Q: What is the target, and where does the binder sit?

A: It is a bacterial protein annotated as an addiction module antitoxin, possibly one domain of it. The binder, a nanobody, is modelled against a mostly helical surface and an adjoining strand. All structures and outcomes are computed rather than measured, with each outcome reflecting how a structure predictor rates the interface.

Q: Here is the target: MANYKLVFRQSVAKDFRPIPNKDVTRILQRIEELQENPRPVGSEKLSGQERYRVRQGVYRIIYEVADELLIVTVVKVGHRKQVYKRS

And the starting nanobody: QWQLVESGGGLVQAGGSLRLSCTASGFISSIGAMGWYRQTAGNEREWVAWITSSGFAIYADSVKGRFTISRDNAKNTVYLQMNSLKPEDTAVYYCAALRSEEDSYSYKDYWGQGTPVTVSS

Predicted structure:
């Protein structure tokens, strides 16, 4: 199927700063895979809009999908206890 | 067969600058994110910076504001501009890349052999 363009909100840069070495690599692998499949097994739609979550260990990756534009926008990355505090 | 070739390491005085580069060659599949790790003797490798295929850069706290990662997708090359170097930046620097396997949706991480950087006081 079509390959999606991967875009990031600027705030995501600081989301990675506290994340341990081994987890950063795994999270990036998970994120890169969204370009080929933006709704993988284990993804969860968070609302009636096109906002989704995938899990990587104790971390969550929140993203939006615009199928018409073939864009995946990473919105937030964080520990499951913290990721939802900034909507 | 993948090859990641780093260059640009060396000896520099504290406060100085170096530019590392790393070229991926012989690839079979798409390259995703590229980045840099470093390792000091007796310690685990620590990530330094990553840049995604779309050009989004992330940095470890220890280097943000001093290091800049960039890439040239046409050349499959990633660069690390290291400014305001400190003795604590002394390490072997490894290039890394995430690469998609041909018949797979998943990315795997691959590593270069490393280029040593020494920052003297």
């Amino acid at each position: 199927m079509a390959n999606y363009k991967l875009v990031f909100r600027q705030s995501v840069a600081k989301d990675f700063r506290p994340i341990p070495n081994k987890d950063v690599t795994r999270i990036l692998q998970r994120i890169e895979e969204l370009q080929e499949n933006p709704r993988p097994v284990g993804s969860e739609k968070l609302s009636g809009q096109e906002r989704y979550r995938v899990r990587q260990g104790v971390y969550r990756i929140i993203y939006e999908v615009a199928d018409e534009l073939l864009i995946v926008t990473v919105v937030k990355v964080g520990h499951r206890k913290q990721v939802y505090k900034r909507s | 067969q993948w090859q990641l070739v780093e260059s640009g390491g060396g000896l520099v005085q504290a406060g100085g600058s170096l530019r590392l580069s790393c070229t991926a060659s012989g690839f079979i599949s798409s390259i995703g994110a590229m980045g840099w790790y470093r390792q000091t003797a007796g310690n685990e490798r620590e990530w330094v910076a990553w840049i995604t295929s779309s050009g989004f850069a992330i940095y470890a706290d220890s280097v943000k504001g001093r290091f800049t990662i960039s890439r040239d997708n046409a050349k499959n090359t990633v660069y690390l501009q290291m400014n305001s170097l400190k003795p604590e930046d002394t390490a072997v620097y490894y290039c890394a890349a995430l690469r998609s396997e041909e018949d797979s949706y998943s990315y795997k991480d691959y590593w270069g052999q490393g280029t040593p950087v020494t920052v003297s006081s």

Numbering each chain sequentially, without an antibody scheme, what touches what?

A: The binder's CDR2 residues W50, T52, F56 and I58 cover a hydrophobic target patch formed by F8, V12, A13, F16 and L28. Framework residues Y37 and W47 meet target N21, V24 and T25. CDR3 follows the target helix from T25 to the acidic E32, E33 and E36.

Q: What does S100R+Y107R do?

A: It is predicted to be harmless, but no better, so the start stays. In CDR3, position 107 loses its packing against target E32 and E33, and R100, like the serine, only grazes the helix. Binder D109 loses its hydrogen bond to target Q29, while CDR2 gains contacts with target L6 and E32, perhaps compensating.

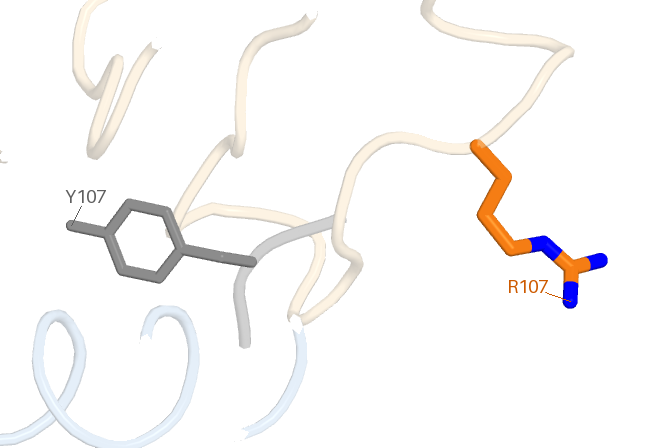
Y107R, with the old binder overlaid on the new pose and no target residue near enough to draw; close-ups show old side chains gray, new ones orange and target residues blue. Throughout, dashed lines are the polar contacts of just the one model drawn; the text goes by what most predictions agree on, which may be fewer bonds.

Q: And F56N+D109Y?

A: It underperforms badly in silico. F56 packs against target F8, V12 and A13, and D109 hydrogen-bonds to target Q29. The variant cannot be placed reliably, so explanations are inferences, but a small polar asparagine seems ill suited to that hydrophobic patch.

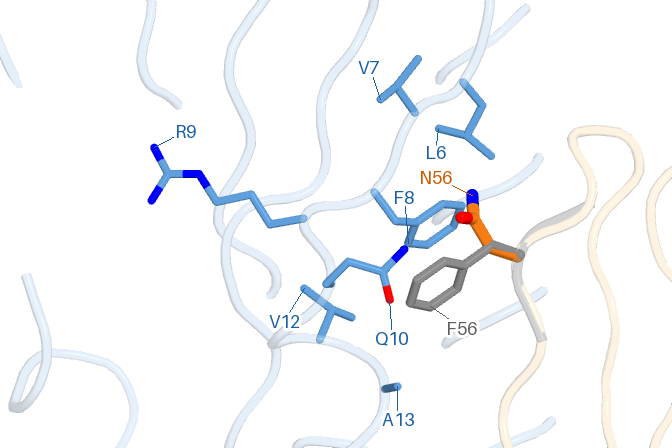
F56N overlaid on the earlier pose, near target F8, V12 and A13.

Q: How about S54Q+Y107N?

A: This is inferior by the score. It puts at risk both the serine's hydrogen bond to the target's L6 backbone and the tyrosine's packing against target E32 and E33. No dependable pose shows which matters more.

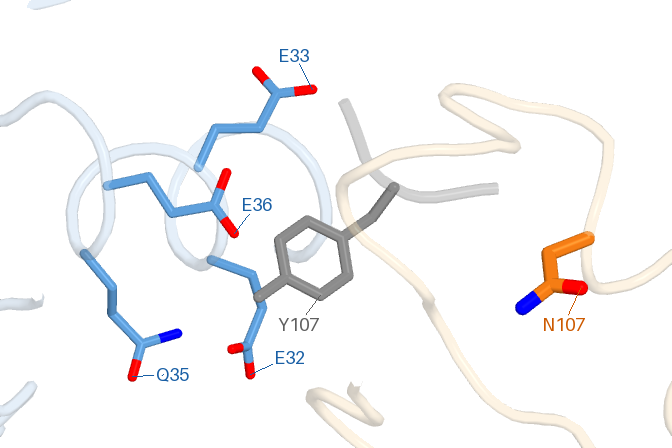
Y107N on the earlier pose, beside target E32 and E33.

Q: What happens with S53H+Y105G?

A: It outperforms the start in silico and becomes the best design so far. Position 53 gives up a hydrogen bond to target Q35, and position 105 most of its contact with target E36, while binder Y107 gains packing against target Q29. Glycine may let CDR3 settle differently, but the contacts do not fully explain the gain.

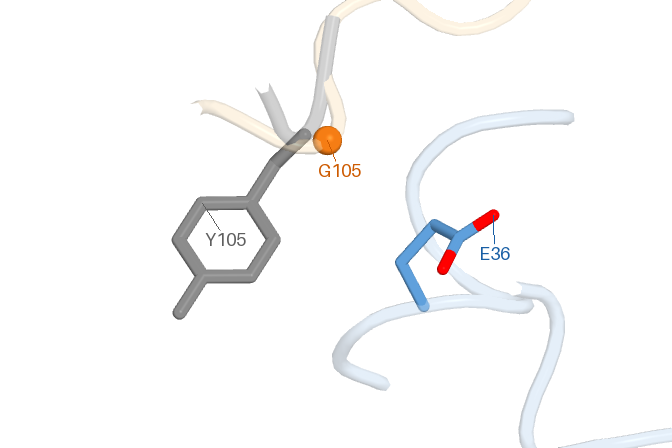
Y105G beside target E36.

Q: Building on that, G32D+Y107F?

A: The pair is predicted to be very harmful, and its placement is uncertain. G32 in CDR1 lies just beside target E32, so aspartate could bring crowding and charge repulsion. Phenylalanine keeps the ring that rests against target Q29, E32 and E33, but drops the hydroxyl.

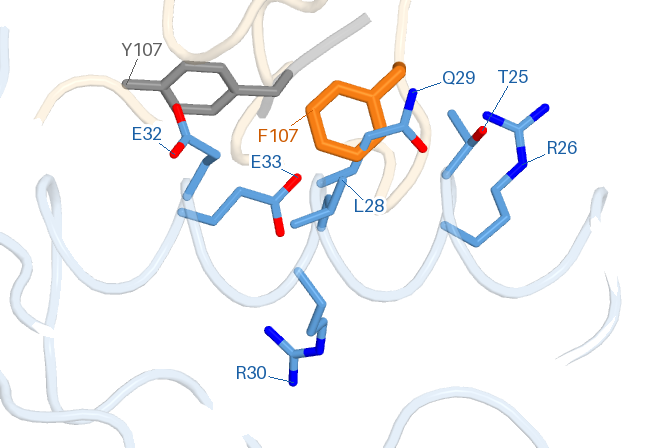
Y107F on the earlier pose, near target Q29, E32 and E33.

Q: What about F56K+Y107F?

A: It is far inferior by the score, with no clear pose. Lysine would put a charge where F56 covers target F8, V12 and A13. That looks costly, though Y107F may also contribute.

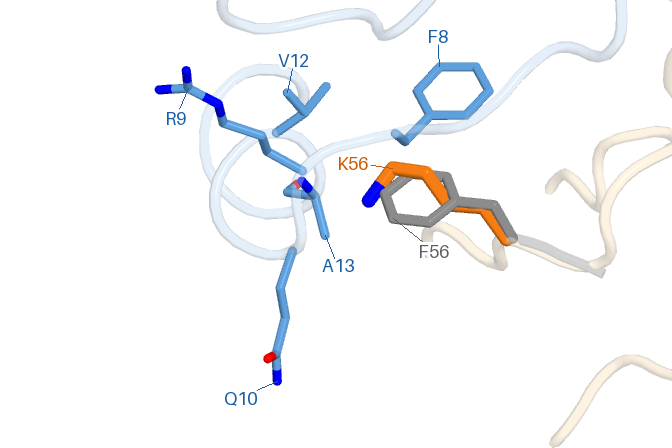
F56K on the earlier pose, facing target F8, V12 and A13.

Q: How does S30V+G32R fare?

A: It underperforms heavily in silico and finds no settled position. S30 has no consistent contact to lose here. Arginine could complement target E32 in charge, but may not fit where the glycine sits.

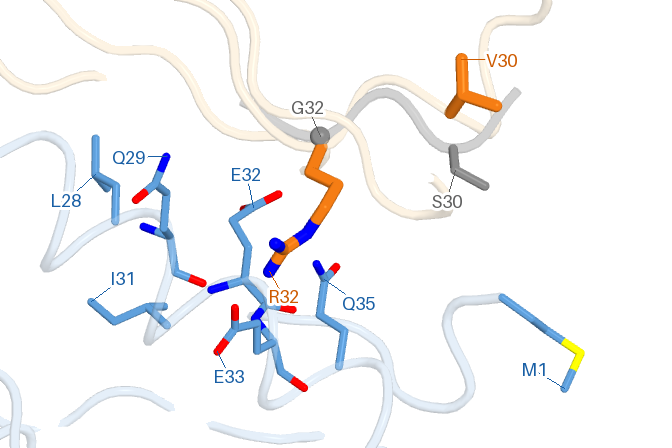
S30V+G32R on the earlier pose, with target M1, L28 and E32.

Q: And G32Y+S106H?

A: This is predicted to be strongly harmful. The small original residues only brush target E32 and E33, respectively. Rings may crowd the helix, though the new contacts are uncertain.

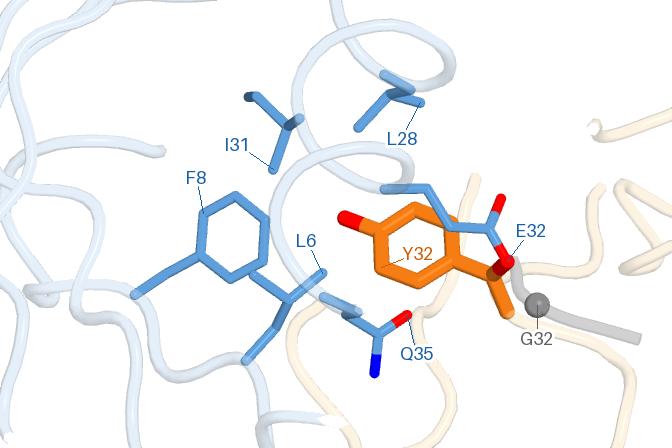
G32Y among target F8, L28, E32 and Q35.

Q: What comes of S30R+L98K?

A: By the score it is much inferior, and it lacks a reliable pose. L98 in CDR3 lies against target L28 and Q29, where burying a lysine is plausibly costly. The effect of replacing the largely unengaged S30 cannot be separated out.

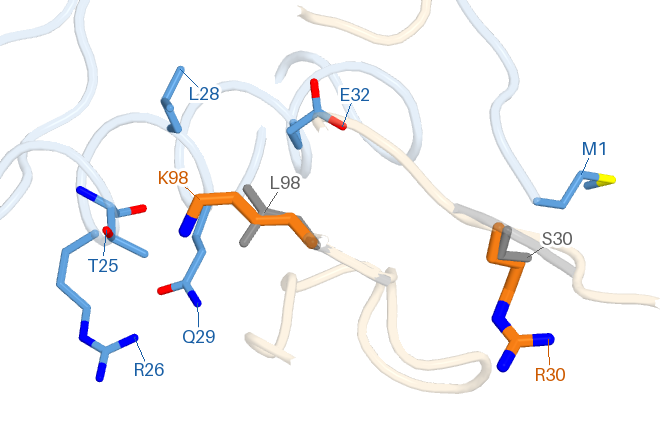
S30R+L98K on the earlier pose, near target M1, L28 and Q29.

Q: And G105P+Y107R?

A: It underperforms severely in silico, leaving the pose unresolved. Y107 packs along the target helix and makes a backbone hydrogen bond to its E33. Since Y107R is tolerated alongside S100R in the starting design, proline stiffening the loop is a reasonable suspect, although the backgrounds differ.

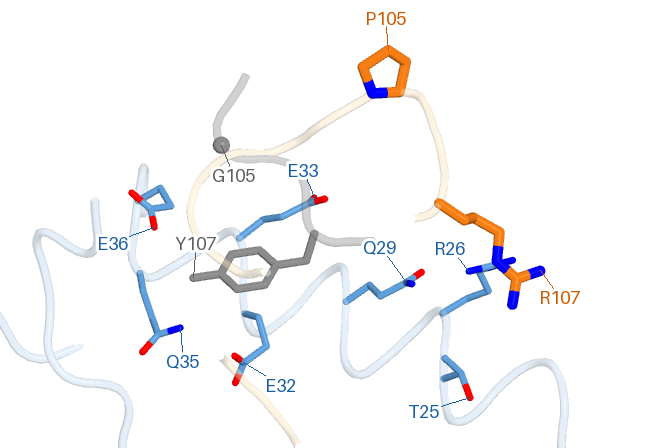
G105P+Y107R on the earlier pose, along target Q29, E33 and E36.

Q: What does L98F+D109G do?

A: It is predicted to be very harmful, with no trustworthy placement. Glycine removes a side chain that here touches target T25, forms a salt bridge with R26 and hydrogen-bonds to Q29. Phenylalanine may also be too bulky beside target L28.

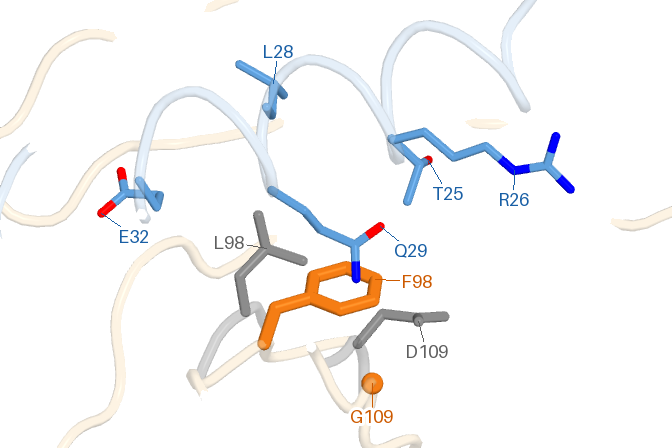
L98F+D109G with target T25, R26, L28 and Q29.

Q: How about S100F+S106R?

A: It is far superior by the score and becomes the best design so far. Two CDR3 serines that hardly reach the target give way to longer side chains: F100 packs against target E36, and R106 forms a salt bridge with target E33. Binder Y107 adds a backbone hydrogen bond to target Q29, and binder A33 takes over from I58 against target L28. Fuller coverage of the acidic helix probably helps, but neither change can take sole credit.

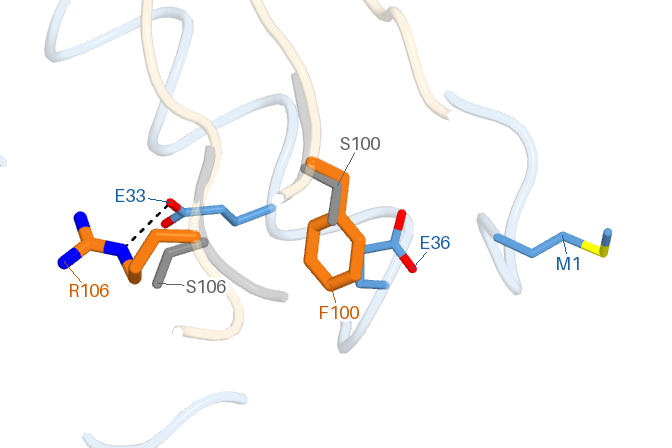
S100F+S106R with target M1, E33 and E36.

Q: From there, H53T+D109L?

A: That underperforms sharply in silico and cannot be placed with confidence. H53 has no stable contact, whereas D109 hydrogen-bonds to target Q29. Leucine's side chain cannot make that bond, which may be the larger problem.

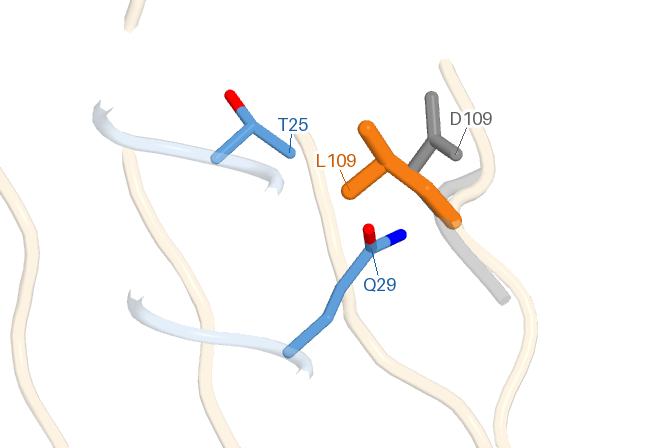
D109L on the earlier pose, beside target T25 and Q29.

Q: And L98M+R106H?

A: It is predicted to be helpful and is carried forward. Flexible, nonpolar methionine keeps leucine's contacts with target L28 and Q29 and also reaches T25. Histidine still packs against target E33, with a hydrogen bond replacing the salt bridge. Binder W50 and S54 gain hydrogen bonds to target T25 and the L6 backbone, while binder A33, W47 and I58 each lose a contact, so the benefit may come from a broader adjustment.

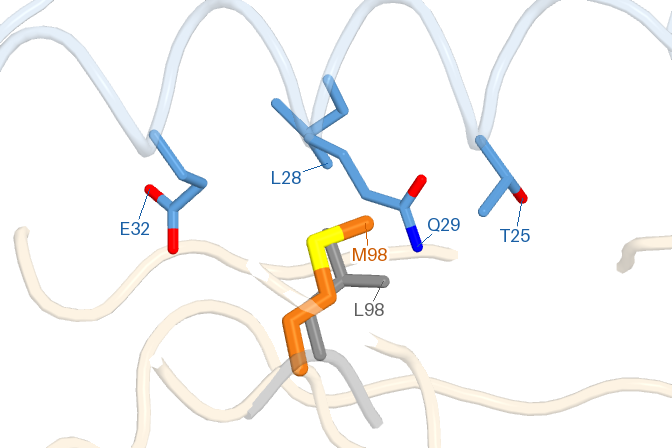
L98M among target T25, L28 and Q29.

Q: What about F56S+F100P?

A: It is greatly inferior by the score, with an uncertain pose. Two rings disappear, one from target F8, V12, A13 and F16, the other from target E36. Serine is probably too small and polar to substitute, and proline may distort CDR3.

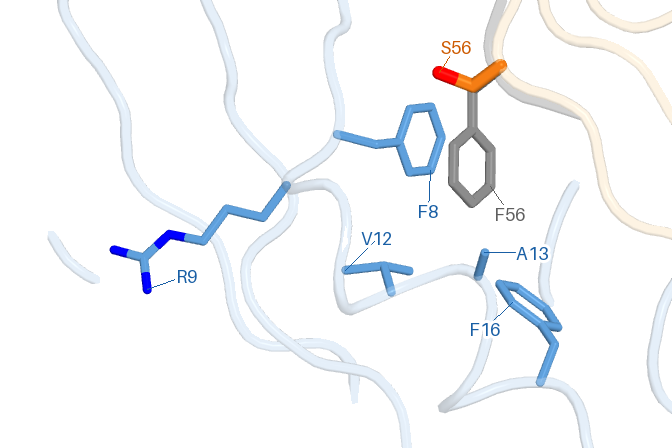
F56S on the earlier pose, facing target F8, V12, A13 and F16.

Q: How does S30L+I58G do?

A: It underperforms by a wide margin in silico and has no convincing pose. S30 now hydrogen-bonds to the backbone of target M1, and I58 rests against target F16. Leucine lacks the hydroxyl and glycine the side chain, so both contacts are presumably lost.

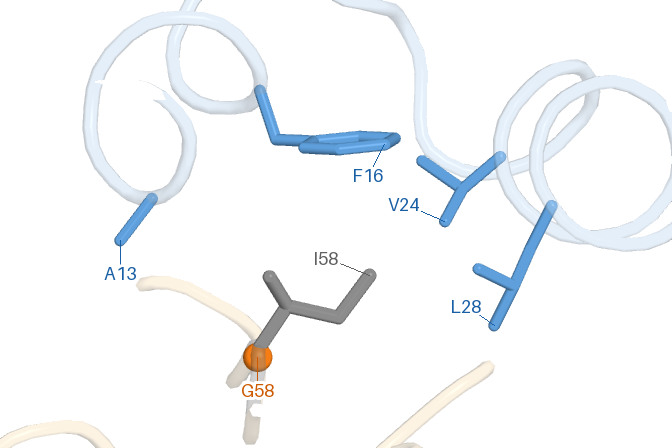
I58G on the earlier pose, near target A13, F16 and L28.

Q: And G32Y+E102I?

A: This is predicted to be highly harmful, with no dependable new contacts to inspect. Binder E102 only skims target M1, so crowding by the tyrosine near target E32 seems the likelier cause.

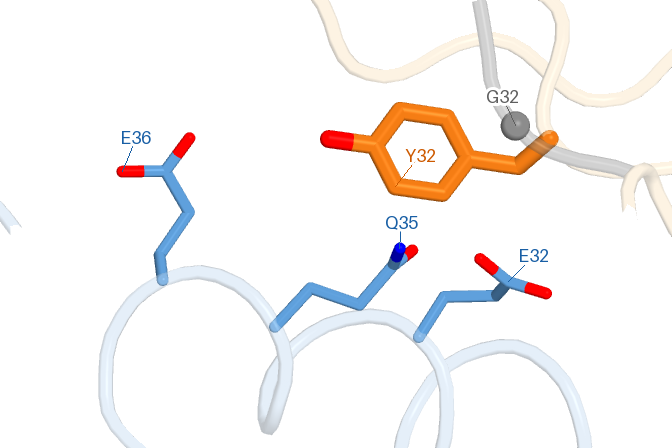
G32Y beside target E32, Q35 and E36.

Q: What of G32Y+F56V?

A: By the score it is far inferior, and its pose is unresolved. Besides the possible crowding near target E32, valine is probably too short to span target F8 to F16 as phenylalanine does.

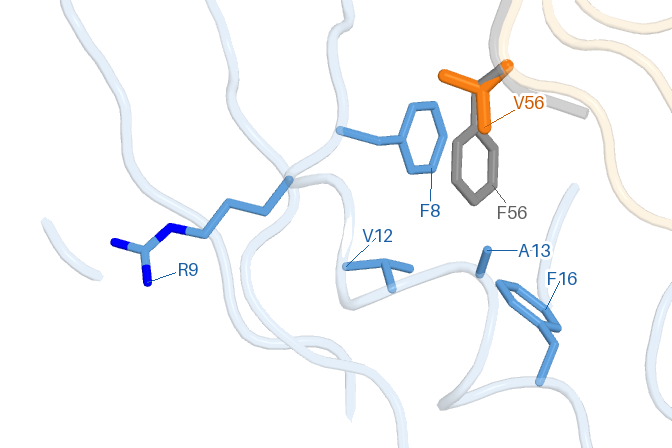
F56V on the earlier pose, near target F8, V12, A13 and F16.

Q: And S30R+A57V?

A: It is predicted to be harmless, without a clear gain, so the best design so far stays. R30 keeps the hydrogen bond to target M1 and adds packing and a salt bridge with target E36. V57, like alanine, scarcely meets target A13. The contacts do not explain why the added bridge brings no benefit.

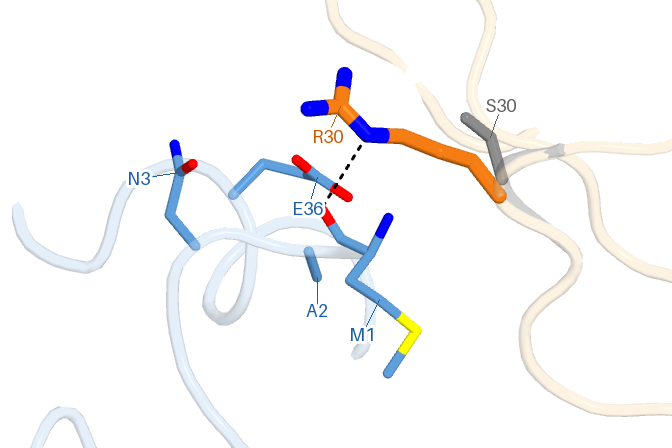
S30R with target M1 and E36.

Q: Which design ranks highest overall?

A: The one carrying S53H+L98M+S100F+Y105G+S106H relative to the start. It is far superior to the start by the score, and its predicted interface is confident.

Its sequence is: QWQLVESGGGLVQAGGSLRLSCTASGFISSIGAMGWYRQTAGNEREWVAWITHSGFAIYADSVKGRFTISRDNAKNTVYLQMNSLKPEDTAVYYCAAMRFEEDSGHYKDYWGQGTPVTVSS

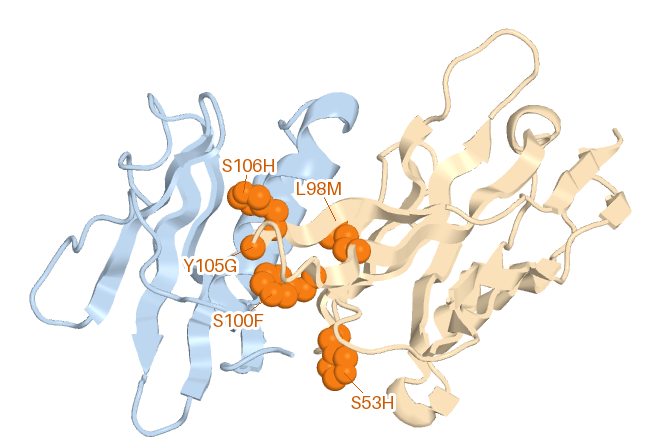
The final complex, with the target pale blue, the binder pale orange and side chains differing from the start as orange spheres.

Q: What does this target want from a binder?

A: The changes all come in pairs, so single-position preferences are inferred. The predictions favor hydrophobic cover for the target patch around F8, F16 and L28: an aromatic F56, supported by W50, T52 and I58. Small polar S54 bonds to the target strand's backbone, while framework Y37 and W47 hold the stretch from target N21 to T25.

Along that helix, they favor a flexible nonpolar side chain at binder position 98 and D109 as a partner for target Q29. At its acidic end, they favor binder F100, H106 and Y107, which supply packing and hydrogen bonds, alongside a flexible G105. Extra positive charge does not reliably help.

They favor keeping glycine at binder position 32, since every variant with something larger there fares much worse, whatever its charge. They also argue against shrinking F56 or I58, putting charge at 56 or 98, replacing D109, or placing proline at 100 or 105.